Designing an antibody Fv against cyclic lactone autoinducer peptide

The target is a protein annotated as cyclic lactone autoinducer peptide, and the sequence used here may be just one domain of it.

Target sequence: MRKLINKIKEKFERTVIMMAMLFAQRVILGKCEFEQVPAKLKKQVAGILIDECGMPEVVPSEFGGTKDAETA

Starting heavy-chain (VH) and light-chain (VL) sequences: VH: EVQLVQSGAEVKKPGSSVKVSCKASGGTFSLYIISWVRQAPGQGLEWMGGIFPYDGTTNYAQKFQGRVTITADESTSTAYMELSSLRSEDTAVYYCARALFGPDDSDPLLFSWGQGTLVTVSS VL: NFMLTQPHSVSESPGKTVTISCTRSSGSIESYPVYWYQQRPGSAPTTVIYRNYFRRSGVPDRFSGSIDSSSNSASLTISGLKTEDEADYYCQSGDGSPDRLVFGGGTKLTVL

Structure prediction before any mutation:
Amino acid sequence: MRKLINKIKEKFERTVIMMAMLFAQRVILGKCEFEQVPAKLKKQVAGILIDECGMPEVVPSEFGGTKDAETA
Amino acid sequence: EVQLVQSGAEVKKPGSSVKVSCKASGGTFSLYIISWVRQAPGQGLEWMGGIFPYDGTTNYAQKFQGRVTITADESTSTAYMELSSLRSEDTAVYYCARALFGPDDSDPLLFSWGQGTLVTVSS
Amino acid sequence: NFMLTQPHSVSESPGKTVTISCTRSSGSIESYPVYWYQQRPGSAPTTVIYRNYFRRSGVPDRFSGSIDSSSNSASLTISGLKTEDEADYYCQSGDGSPDRLVFGGGTKLTVL
Repeated sequence: MRKLINKIKEKFERTVIMMAMLFAQRVILGKCEFEQVPAKLKKQVAGILIDECGMPEVVPSEFGGTKDAETA
Repeated sequence: EVQLVQSGAEVKKPGSSVKVSCKASGGTFSLYIISWVRQAPGQGLEWMGGIFPYDGTTNYAQKFQGRVTITADESTSTAYMELSSLRSEDTAVYYCARALFGPDDSDPLLFSWGQGTLVTVSS
Repeated sequence: NFMLTQPHSVSESPGKTVTISCTRSSGSIESYPVYWYQQRPGSAPTTVIYRNYFRRSGVPDRFSGSIDSSSNSASLTISGLKTEDEADYYCQSGDGSPDRLVFGGGTKLTVL
């Protein structure tokens, strides 16, 4: 029972990471603004953009970025 | 930020092959595109190809089709570029670079670059 | 297929403004994003402008990007030139094909 639950949890977490990566790419390419990212994914997408891609400029300050709504 | 560390400089003879490695640290290796870009001495940047390690899909510039092979090893977070039938014109610095993958878009920003690997082809 | 053409070199004095052009040979400059890379001697390229207009984090606001549809070109403009801006600059774009990622020929910027 616990081993199966851990397997399902790992598979779910990988799927969430993949969706967050896809949204991060769309934000960088201008296909999606950060504000249009699904609420459940915003924290993870911000982490990818800031910590992995080094692009805090596409993330609003409330999620740790440097994006200014007036500069767009 | 993802860091890319490449293998050391190589000296090769014409007609041989070279295989350059690019080890990634940080981030989920399989979900980033790894591209290879070369620069001959005093010349510009030239894209060679790339790989999406998640499904192993490769894309090669037409100029290098048939001579370049790009591979990835998820267990070591390492990508490889192998160039065969080397000529003196292949003397260059070879860079790996990271991009995000999008299924609808092939215009990737190269947001992170390796330090480069000098390959010298001489007799 | 398409090419991106840049001037081979540009030079200007400290404090002045320089513009580096990037002209697309076929297809519209507006159809695919333009990226600008800076390469200092002995170093890997770094991104300064993405998606035509936007600065990467840490890039001074004296760097700006623009698009001109009438000349089918992109431009990198550097105002208030500093000696540390001396580098090679490359534009990059594509055409939607996964086999096409094209750099411009590069522009050597000298600050005298």

The site is mostly helical. One stretch of the target runs from Arg14 to Lys31 and includes the nonpolar Ile17, Met18, Met21, Leu22, Ile28 and Leu29. Another, from Ile48 to Glu57, mixes acidic residues with Cys53 and Met55.

None of these binders has been made or tested, so all structures and binding effects are predictions. Residues are numbered sequentially along each chain, not by an antibody scheme. Each round makes substitutions in the parent sequence, the best design so far.

1. Heavy-chain Gly102, which grazes target Gln25, becomes Ser, and heavy-chain Phe111, which rests on target Cys53, becomes Arg. Light-chain Ser57, which touches target Pro56 and has a backbone hydrogen bond with Glu57, becomes Lys. Do these substitutions compromise recognition of the target? Result: Yes, predicted recognition is severely compromised, and the parent stays. The complex cannot be modelled reliably. Putting a charge at the nonpolar Cys53 contact may hurt, but no single substitution can be blamed.

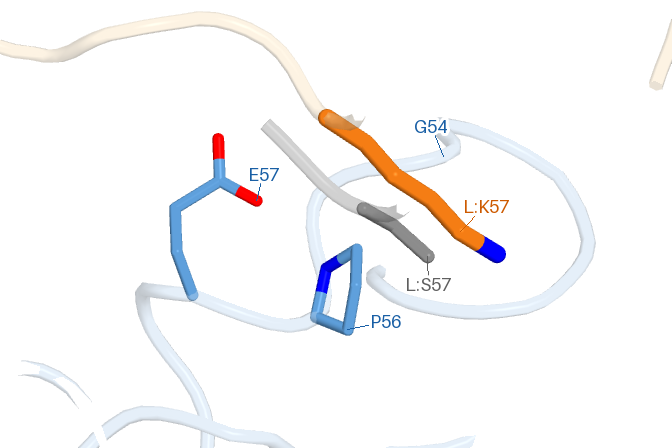
Light-chain Ser57 to Lys, with the old side chain gray, the new one orange, and target Gly54, Pro56 and Glu57 blue. Each close-up shows one of several predicted models, with close polar atoms joined by dashes; the text counts only contacts that most of the models share.

2. Light-chain Arg56 hydrogen-bonds to the backbone of target Cys53 and Gly54, lies against Met55 and forms a salt bridge with Glu57. Does Arg56 to Pro tend to improve or spoil binding? Result: It tends to spoil predicted binding, so the parent is kept. No dependable pose emerges, but proline has neither a charge nor a hydrogen-bond donor, and it may also distort the loop.

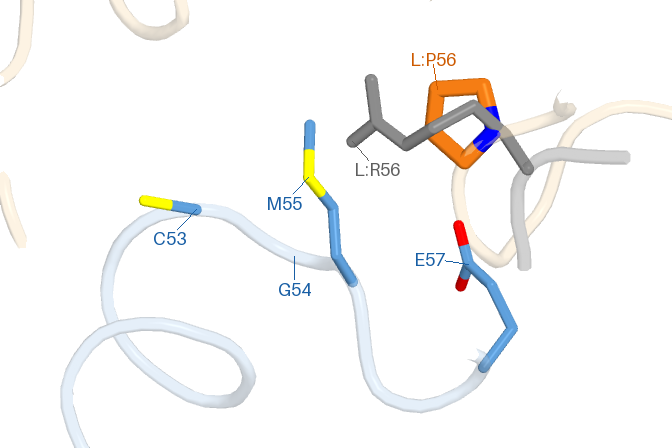
Light-chain Arg56 to Pro, with target Cys53, Gly54, Met55 and Glu57.

3. Heavy-chain Tyr32 lies against target Met21 and Glu52 and hydrogen-bonds to the latter. Does Tyr32 to Arg reduce affinity? Result: Yes, it reduces predicted affinity and is dropped. The binder's placement is uncertain. Arginine could in principle pair with the glutamate, but it probably replaces the ring's packing poorly.

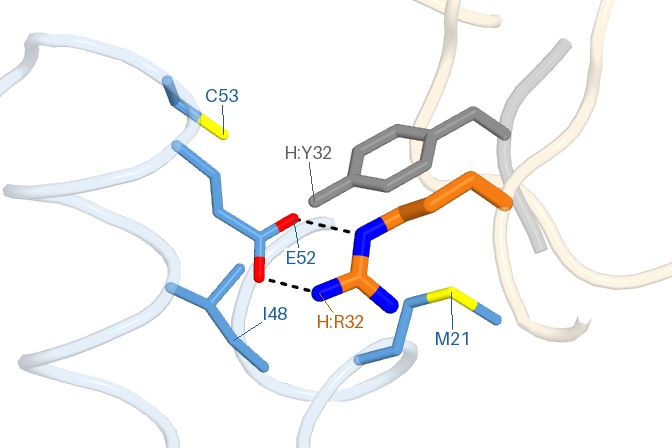
Heavy-chain Tyr32 to Arg, with target Met21, Ile48, Glu52 and Cys53.

4. Heavy-chain Leu100, in CDR-H3, nestles among target Met21, Ala24, Gln25, Ile28 and Cys53. How does Leu100 to Phe compare with the parent sequence? Result: It roughly matches the parent in predicted binding, and Leu stays. The ring reaches the same residues, suggesting that this largely nonpolar patch accepts extra bulk without rewarding it.

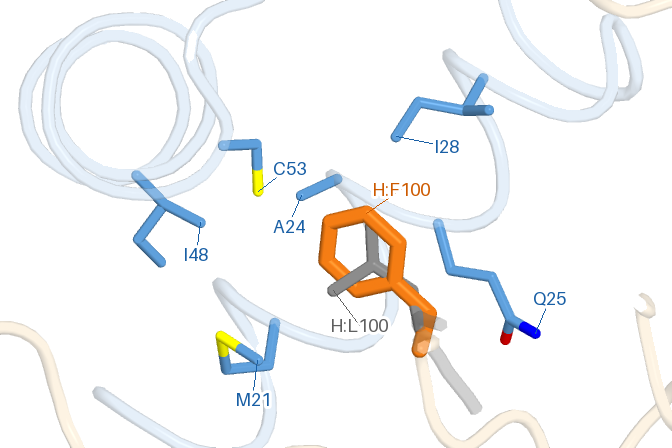
Heavy-chain Leu100 to Phe, with target Met21, Ala24, Gln25, Ile28 and Cys53.

5. Heavy-chain Gly27, just within reach of target Glu52, becomes Arg, and heavy-chain Pro103, against target Leu22, becomes Phe. Light-chain Phe54, with no lasting target contact, becomes Arg. Is binding lower or higher afterward? Result: Predicted binding is higher, and all three substitutions enter the parent sequence. Phe103 keeps the Leu22 contact, while Arg27 and Arg54 only brush target Glu52 and Val58, respectively. Light-chain Tyr50 gains contact with target Ile28 and a hydrogen bond to Glu57, and light-chain Arg51 bonds to the backbone of target Leu29. The larger ring may cover the nonpolar helix better, though its share of the gain is unknown.

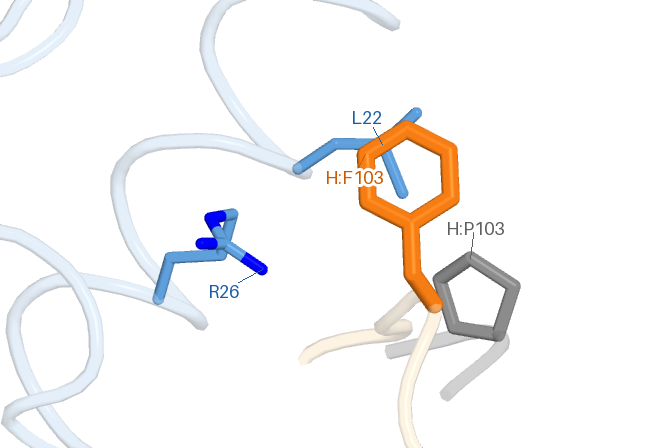
Heavy-chain Pro103 to Phe, with target Leu22 and Arg26.

6. Heavy-chain Leu100 still touches target Met21, Ala24, Gln25, Ile28 and Cys53. Would the Leu100 to Ile variant bind less well than the parent? Result: No, it is expected to bind about as well, and the parent is unchanged. Ile loses only Ile28 from that group. Light-chain Arg54 gains contact with target Glu57, while light-chain Arg51 loses its bond to target Leu29. Position 100 again seems tolerant of different hydrophobic shapes.

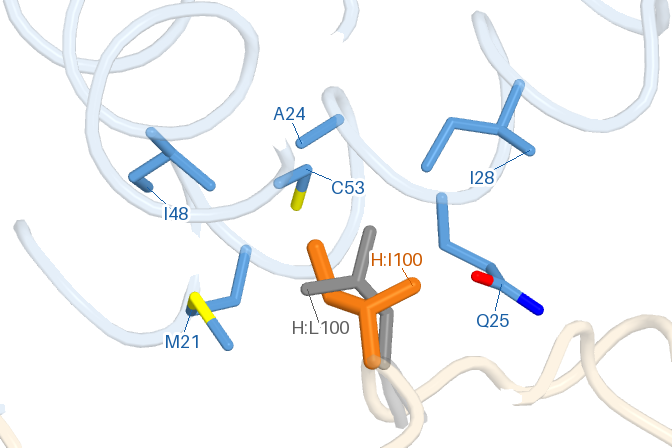
Heavy-chain Leu100 to Ile, with target Met21, Ala24, Gln25, Ile28 and Cys53.

7. In the light chain, Tyr50 becomes His, Arg56 becomes Ala and Ser57 becomes Asp. Tyr50 touches target Ile28 and Ser57 touches target Pro56, both hydrogen-bonding with target Glu57, while Arg56 bonds to the backbone of target Cys53. Does this combination compromise recognition? Result: Yes, predicted recognition falls sharply, and the parent stands. No trustworthy pose is available. Shorter side chains may forfeit contacts, and the new aspartate may repel Glu57.

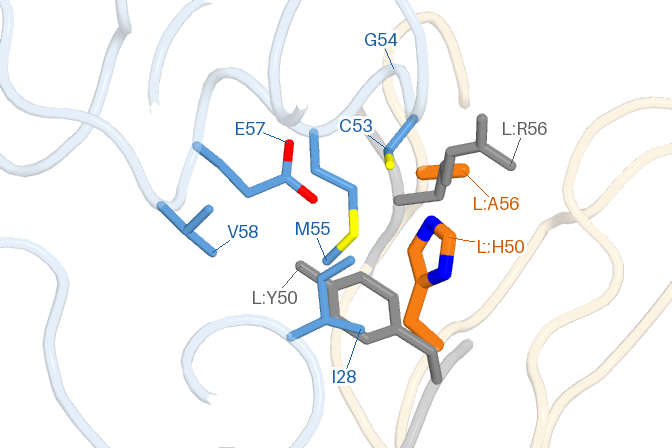
Light-chain Tyr50 to His and Arg56 to Ala, with target Ile28, Cys53, Met55 and Glu57.

8. Heavy-chain Tyr32, against target Met21 and Glu52, becomes Val. Heavy-chain Phe111, against target Cys53, becomes Tyr, and light-chain Arg56, bonded to that cysteine's backbone, becomes Leu. Does this tend to improve or spoil binding? Result: It tends to spoil computed binding, and nothing is kept. Val32 hardly reaches Met21, Tyr111 retains Cys53, and Leu56 leans on target Met55 without the hydrogen bond. Heavy-chain Thr28 gains a bond to Glu52, which apparently cannot offset the losses.

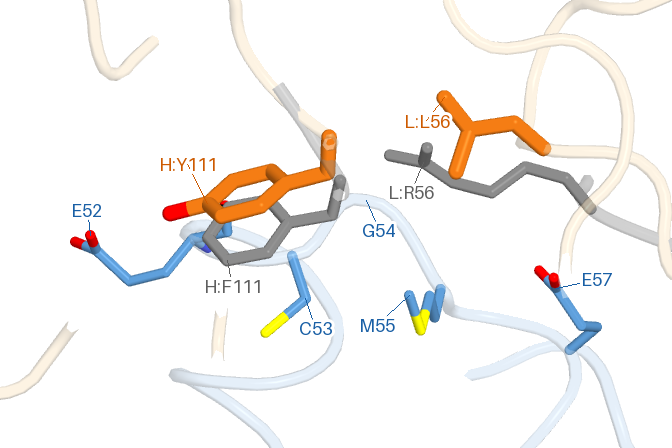
Heavy-chain Phe111 to Tyr and light-chain Arg56 to Leu, with target Glu52, Cys53, Met55 and Glu57.

9. Heavy-chain Ser30, which skims target Arg14, becomes Glu, and heavy-chain Leu100, in the patch around target Ala24 and Ile28, becomes Phe. Light-chain Arg56, bonded to the backbone of target Cys53, becomes Asn. Do these substitutions reduce affinity? Result: Yes, predicted affinity drops greatly, and the parent remains. The new contacts cannot be established. Since Phe100 alone is neutral in an earlier parent, suspicion falls on the other two substitutions or on the combination.

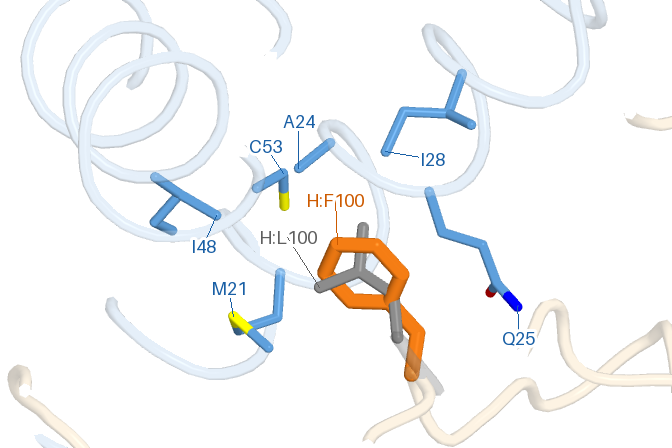
Heavy-chain Leu100 to Phe, with target Met21, Ala24, Gln25, Ile28 and Cys53.

10. Heavy-chain Leu100, in the same patch, becomes His, and heavy-chain Phe101, against target Leu22, becomes Ser. Light-chain Ser57, which contacts target Pro56 and Glu57, becomes Ile. How does this variant compare with the parent sequence? Result: It is predicted to underperform and is set aside. His100 loses target Cys53, Ser101 trades Leu22 for hydrogen bonds to target Gln25, and Ile57 preserves the old contacts. A salt bridge from heavy-chain Glu74 to target Arg14 also disappears. The new polar contacts may not repay the lost hydrophobic packing.

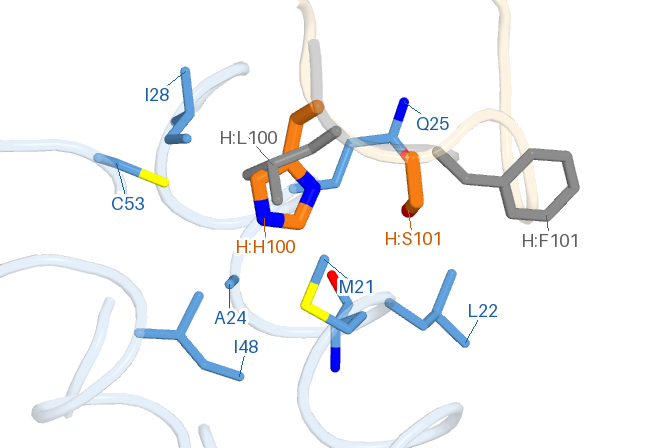
Heavy-chain Leu100 to His and Phe101 to Ser, with target Met21, Leu22, Gln25, Ile28 and Cys53.

11. Heavy-chain Leu31, in CDR-H1, sits against target Ile17, Met18 and Met21. Is binding lower or higher after Leu31 to Phe? Result: Modelled binding is higher, and Phe31 joins the parent sequence. The ring keeps those contacts and also reaches target Arg14. Heavy-chain Thr28 gains contact with Met21 and a hydrogen bond to target Glu52, while heavy-chain Leu100 loses Met21. A broad aromatic face probably suits this methionine-rich surface.

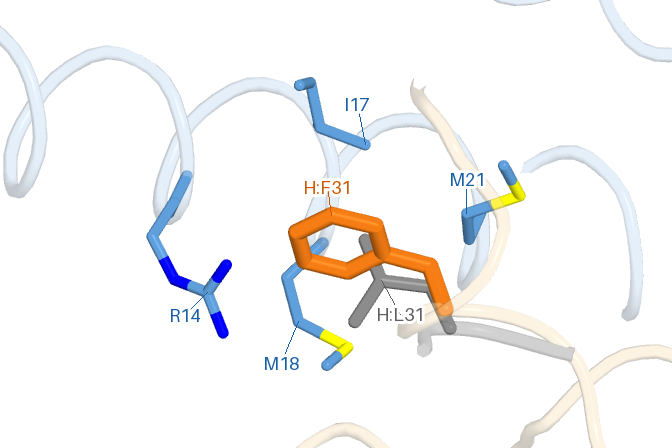
Heavy-chain Leu31 to Phe, with target Arg14, Ile17, Met18 and Met21.

12. In the heavy chain, Phe31 becomes Arg, Phe101 becomes Asn and Phe111 becomes Asp. The first ring spans the target helix from Arg14 to Met21, the second touches Met18 and Leu22, and the third touches Cys53. Would this variant bind less well? Result: Yes, it is predicted to bind far less well, so the parent stays. Arg31 keeps much of the packing but puts a positive charge near target Arg14. Asn101 exchanges its packing for a backbone hydrogen bond with target Gln25, and Asp111 only grazes target Cys53 and Met55. Repulsion and lost nonpolar contact probably outweigh the added hydrogen bonds.

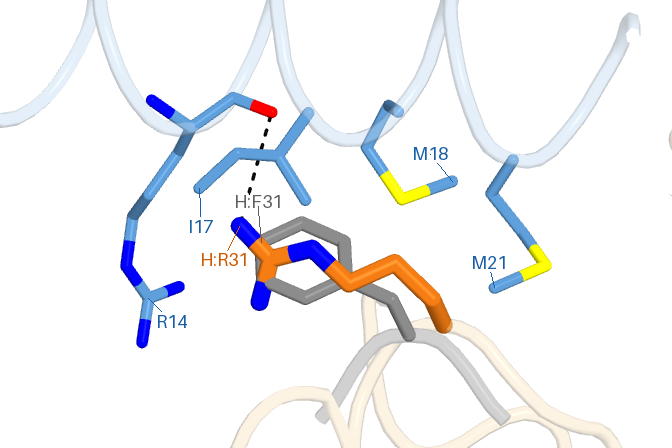
Heavy-chain Phe31 to Arg, with target Arg14, Ile17, Met18 and Met21.

13. Heavy-chain Phe31, on that same helix, becomes Ile. Light-chain Arg54, which brushes target Val58, returns to Phe, and light-chain Arg56, which contacts target Cys53 and Met55, becomes Pro. Is recognition compromised? Result: Yes, heavily so in the prediction, and none is carried forward. The pose is too uncertain to interpret. Pro56 is already unfavorable alone in round 2, and losing the ring at position 31 may add to the cost.

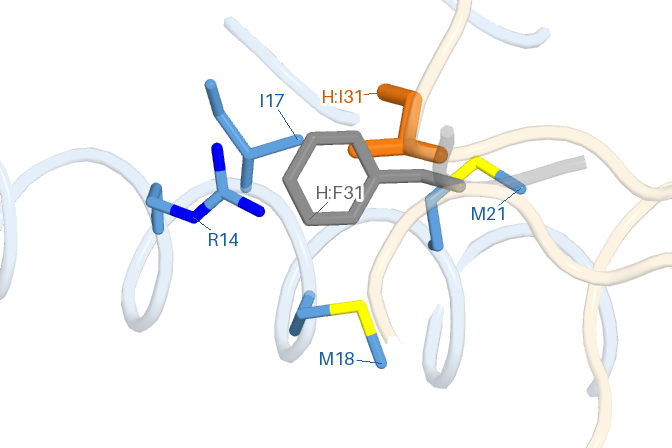
Heavy-chain Phe31 to Ile, with target Arg14, Ile17, Met18 and Met21.

14. Heavy-chain Arg27, now without a stable target contact, returns to Gly, and heavy-chain Leu100, against target Ala24, Gln25, Ile28 and Cys53, becomes Ile. Light-chain Arg55, which skims target Glu57, becomes Phe. Does this tend to improve or spoil binding? Result: It tends to improve predicted binding, and the variant becomes the parent sequence. The binder shifts, placing Ile100 against target Gln25, Ile28 and Leu29, while Gly27 and Phe55 make only glancing contacts. Heavy-chain Phe31 and Phe101 gain backbone hydrogen bonds with Gln25, as heavy-chain Thr28 does with target Glu52, although Phe31 leaves target Arg14. The new seating may explain the gain, which cannot be assigned to one substitution.

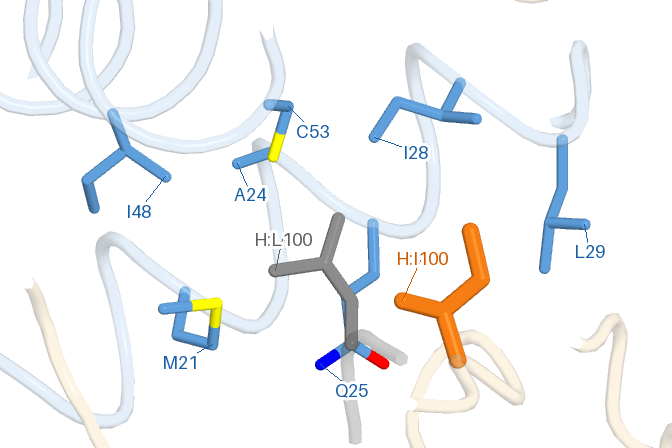
Heavy-chain Leu100 to Ile, with target Ala24, Gln25, Ile28, Leu29 and Cys53.

15. Heavy-chain Phe31 becomes Ile and heavy-chain Phe101 becomes Thr. Both original residues have backbone hydrogen bonds with target Gln25, and Phe31 also covers target Ile17, Met18 and Met21. Light-chain Ser31, with no persistent target contact, becomes Met. Does this reduce affinity? Result: Yes, computed affinity falls steeply, and the parent is retained. Ile31 keeps its nonpolar neighbors but loses the Gln25 bond, Thr101 keeps its own, and the new methionine stays unengaged. Heavy-chain Thr28 and Phe103 both lose contact with target Met21, suggesting a looser fit along the helix.

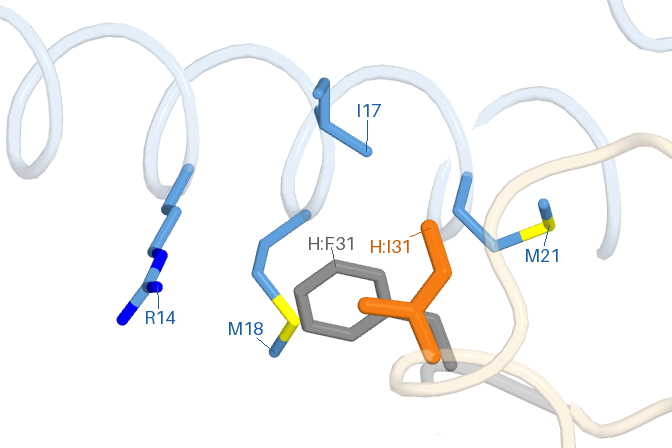
Heavy-chain Phe31 to Ile, with target Arg14, Ile17, Met18 and Met21.

16. Heavy-chain Phe31 to Ile and Phe101 to Thr are repeated from the same starting contacts, now with light-chain Asp99 to Asn, at a position that does not steadily touch the target. How does this compare with the parent? Result: It is predicted to underperform by a wide margin and is discarded. Asn99 gains no contact. Ile31 again loses the bond with target Gln25, and heavy-chain Thr28 loses target Met21 and a hydrogen bond to Glu52. The similar outcome points toward the shared heavy-chain substitutions.

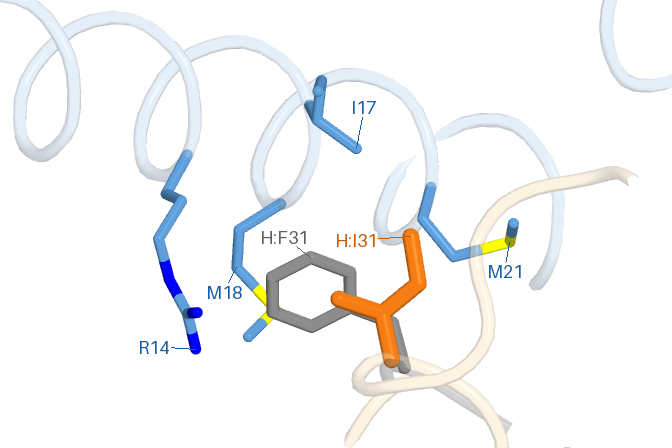
Heavy-chain Phe31 to Ile, with target Arg14, Ile17, Met18 and Met21.

17. Heavy-chain Phe31 to Ile is made alone, at the position contacting target Ile17, Met18, Met21 and Gln25. Is binding lower or higher? Result: Predicted binding is much lower, and Phe31 stays. The binder shifts, leaving Ile31 with only Met18 and Met21. Heavy-chain Thr28 loses Met21 and its backbone bond with target Glu52, and heavy-chain Glu74 loses its salt bridge to target Arg14. The smaller, beta-branched side chain seems unable to support the surrounding interface, which could account for much of the loss in rounds 15 and 16.

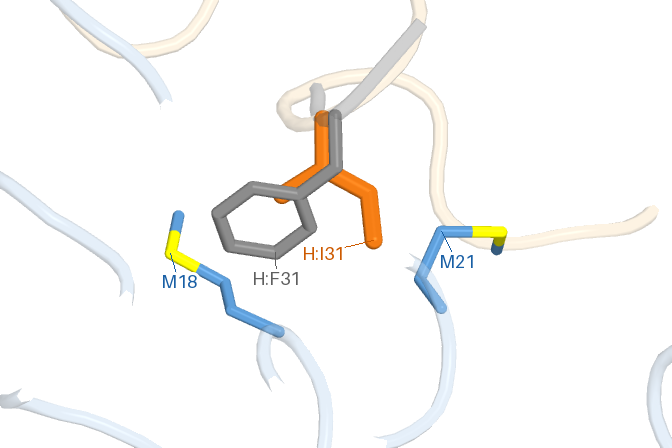
Heavy-chain Phe31 to Ile, with the old binder laid onto the new pose beside target Met18 and Met21.

The best design overall comes from round 14: VH: EVQLVQSGAEVKKPGSSVKVSCKASGGTFSFYIISWVRQAPGQGLEWMGGIFPYDGTTNYAQKFQGRVTITADESTSTAYMELSSLRSEDTAVYYCARAIFGFDDSDPLLFSWGQGTLVTVSS VL: NFMLTQPHSVSESPGKTVTISCTRSSGSIESYPVYWYQQRPGSAPTTVIYRNYRFRSGVPDRFSGSIDSSSNSASLTISGLKTEDEADYYCQSGDGSPDRLVFGGGTKLTVL

It differs from the start by heavy-chain Phe31, Ile100 and Phe103 and light-chain Arg54 and Phe55. Its predicted binding is far better than that of the starting design, with moderate confidence in the modelled interface.

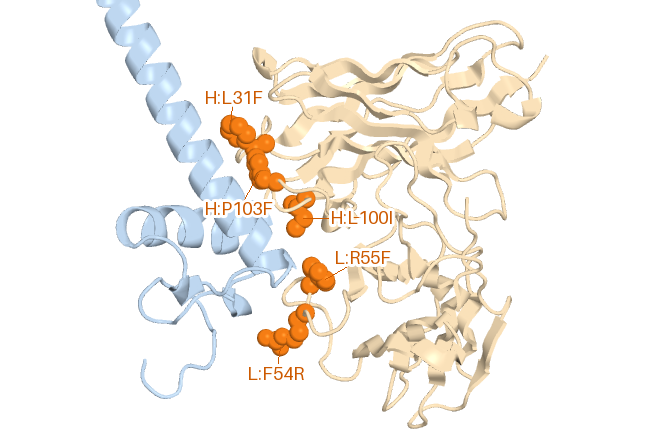
The whole final complex, with the target pale blue, the binder pale orange and the side chains that differ from the start as orange spheres.

What does this target want from a binder? The predictions favor hydrophobic heavy-chain side chains along the target helix from Ile17 to Leu29. The clearest preference is at heavy-chain position 31, where Phe beats both Leu and Ile. Heavy-chain position 100 accepts Leu, Ile or Phe. In the final model, heavy-chain Phe103 covers target Met18, Met21, Leu22 and Gln25, and heavy-chain Phe111 meets target Cys53, though neither these rings nor heavy-chain Phe101 is tested alone.

Polar contacts surround this core. Heavy-chain Thr28 and Tyr32 hydrogen-bond to target Glu52, backbone hydrogen bonds engage target Gln25, heavy-chain Glu74 pairs with target Arg14, and heavy-chain Asp104 pairs with target Arg26 and Lys31.

The predictions disfavor Ile at heavy-chain position 31, Arg at heavy-chain position 32, and combinations that turn the hydrophobic core polar or charged. They also favor keeping light-chain Arg56, since every variant replacing it fares worse, although those comparisons precede the final pose, in which the heavy chain carries the steady contacts.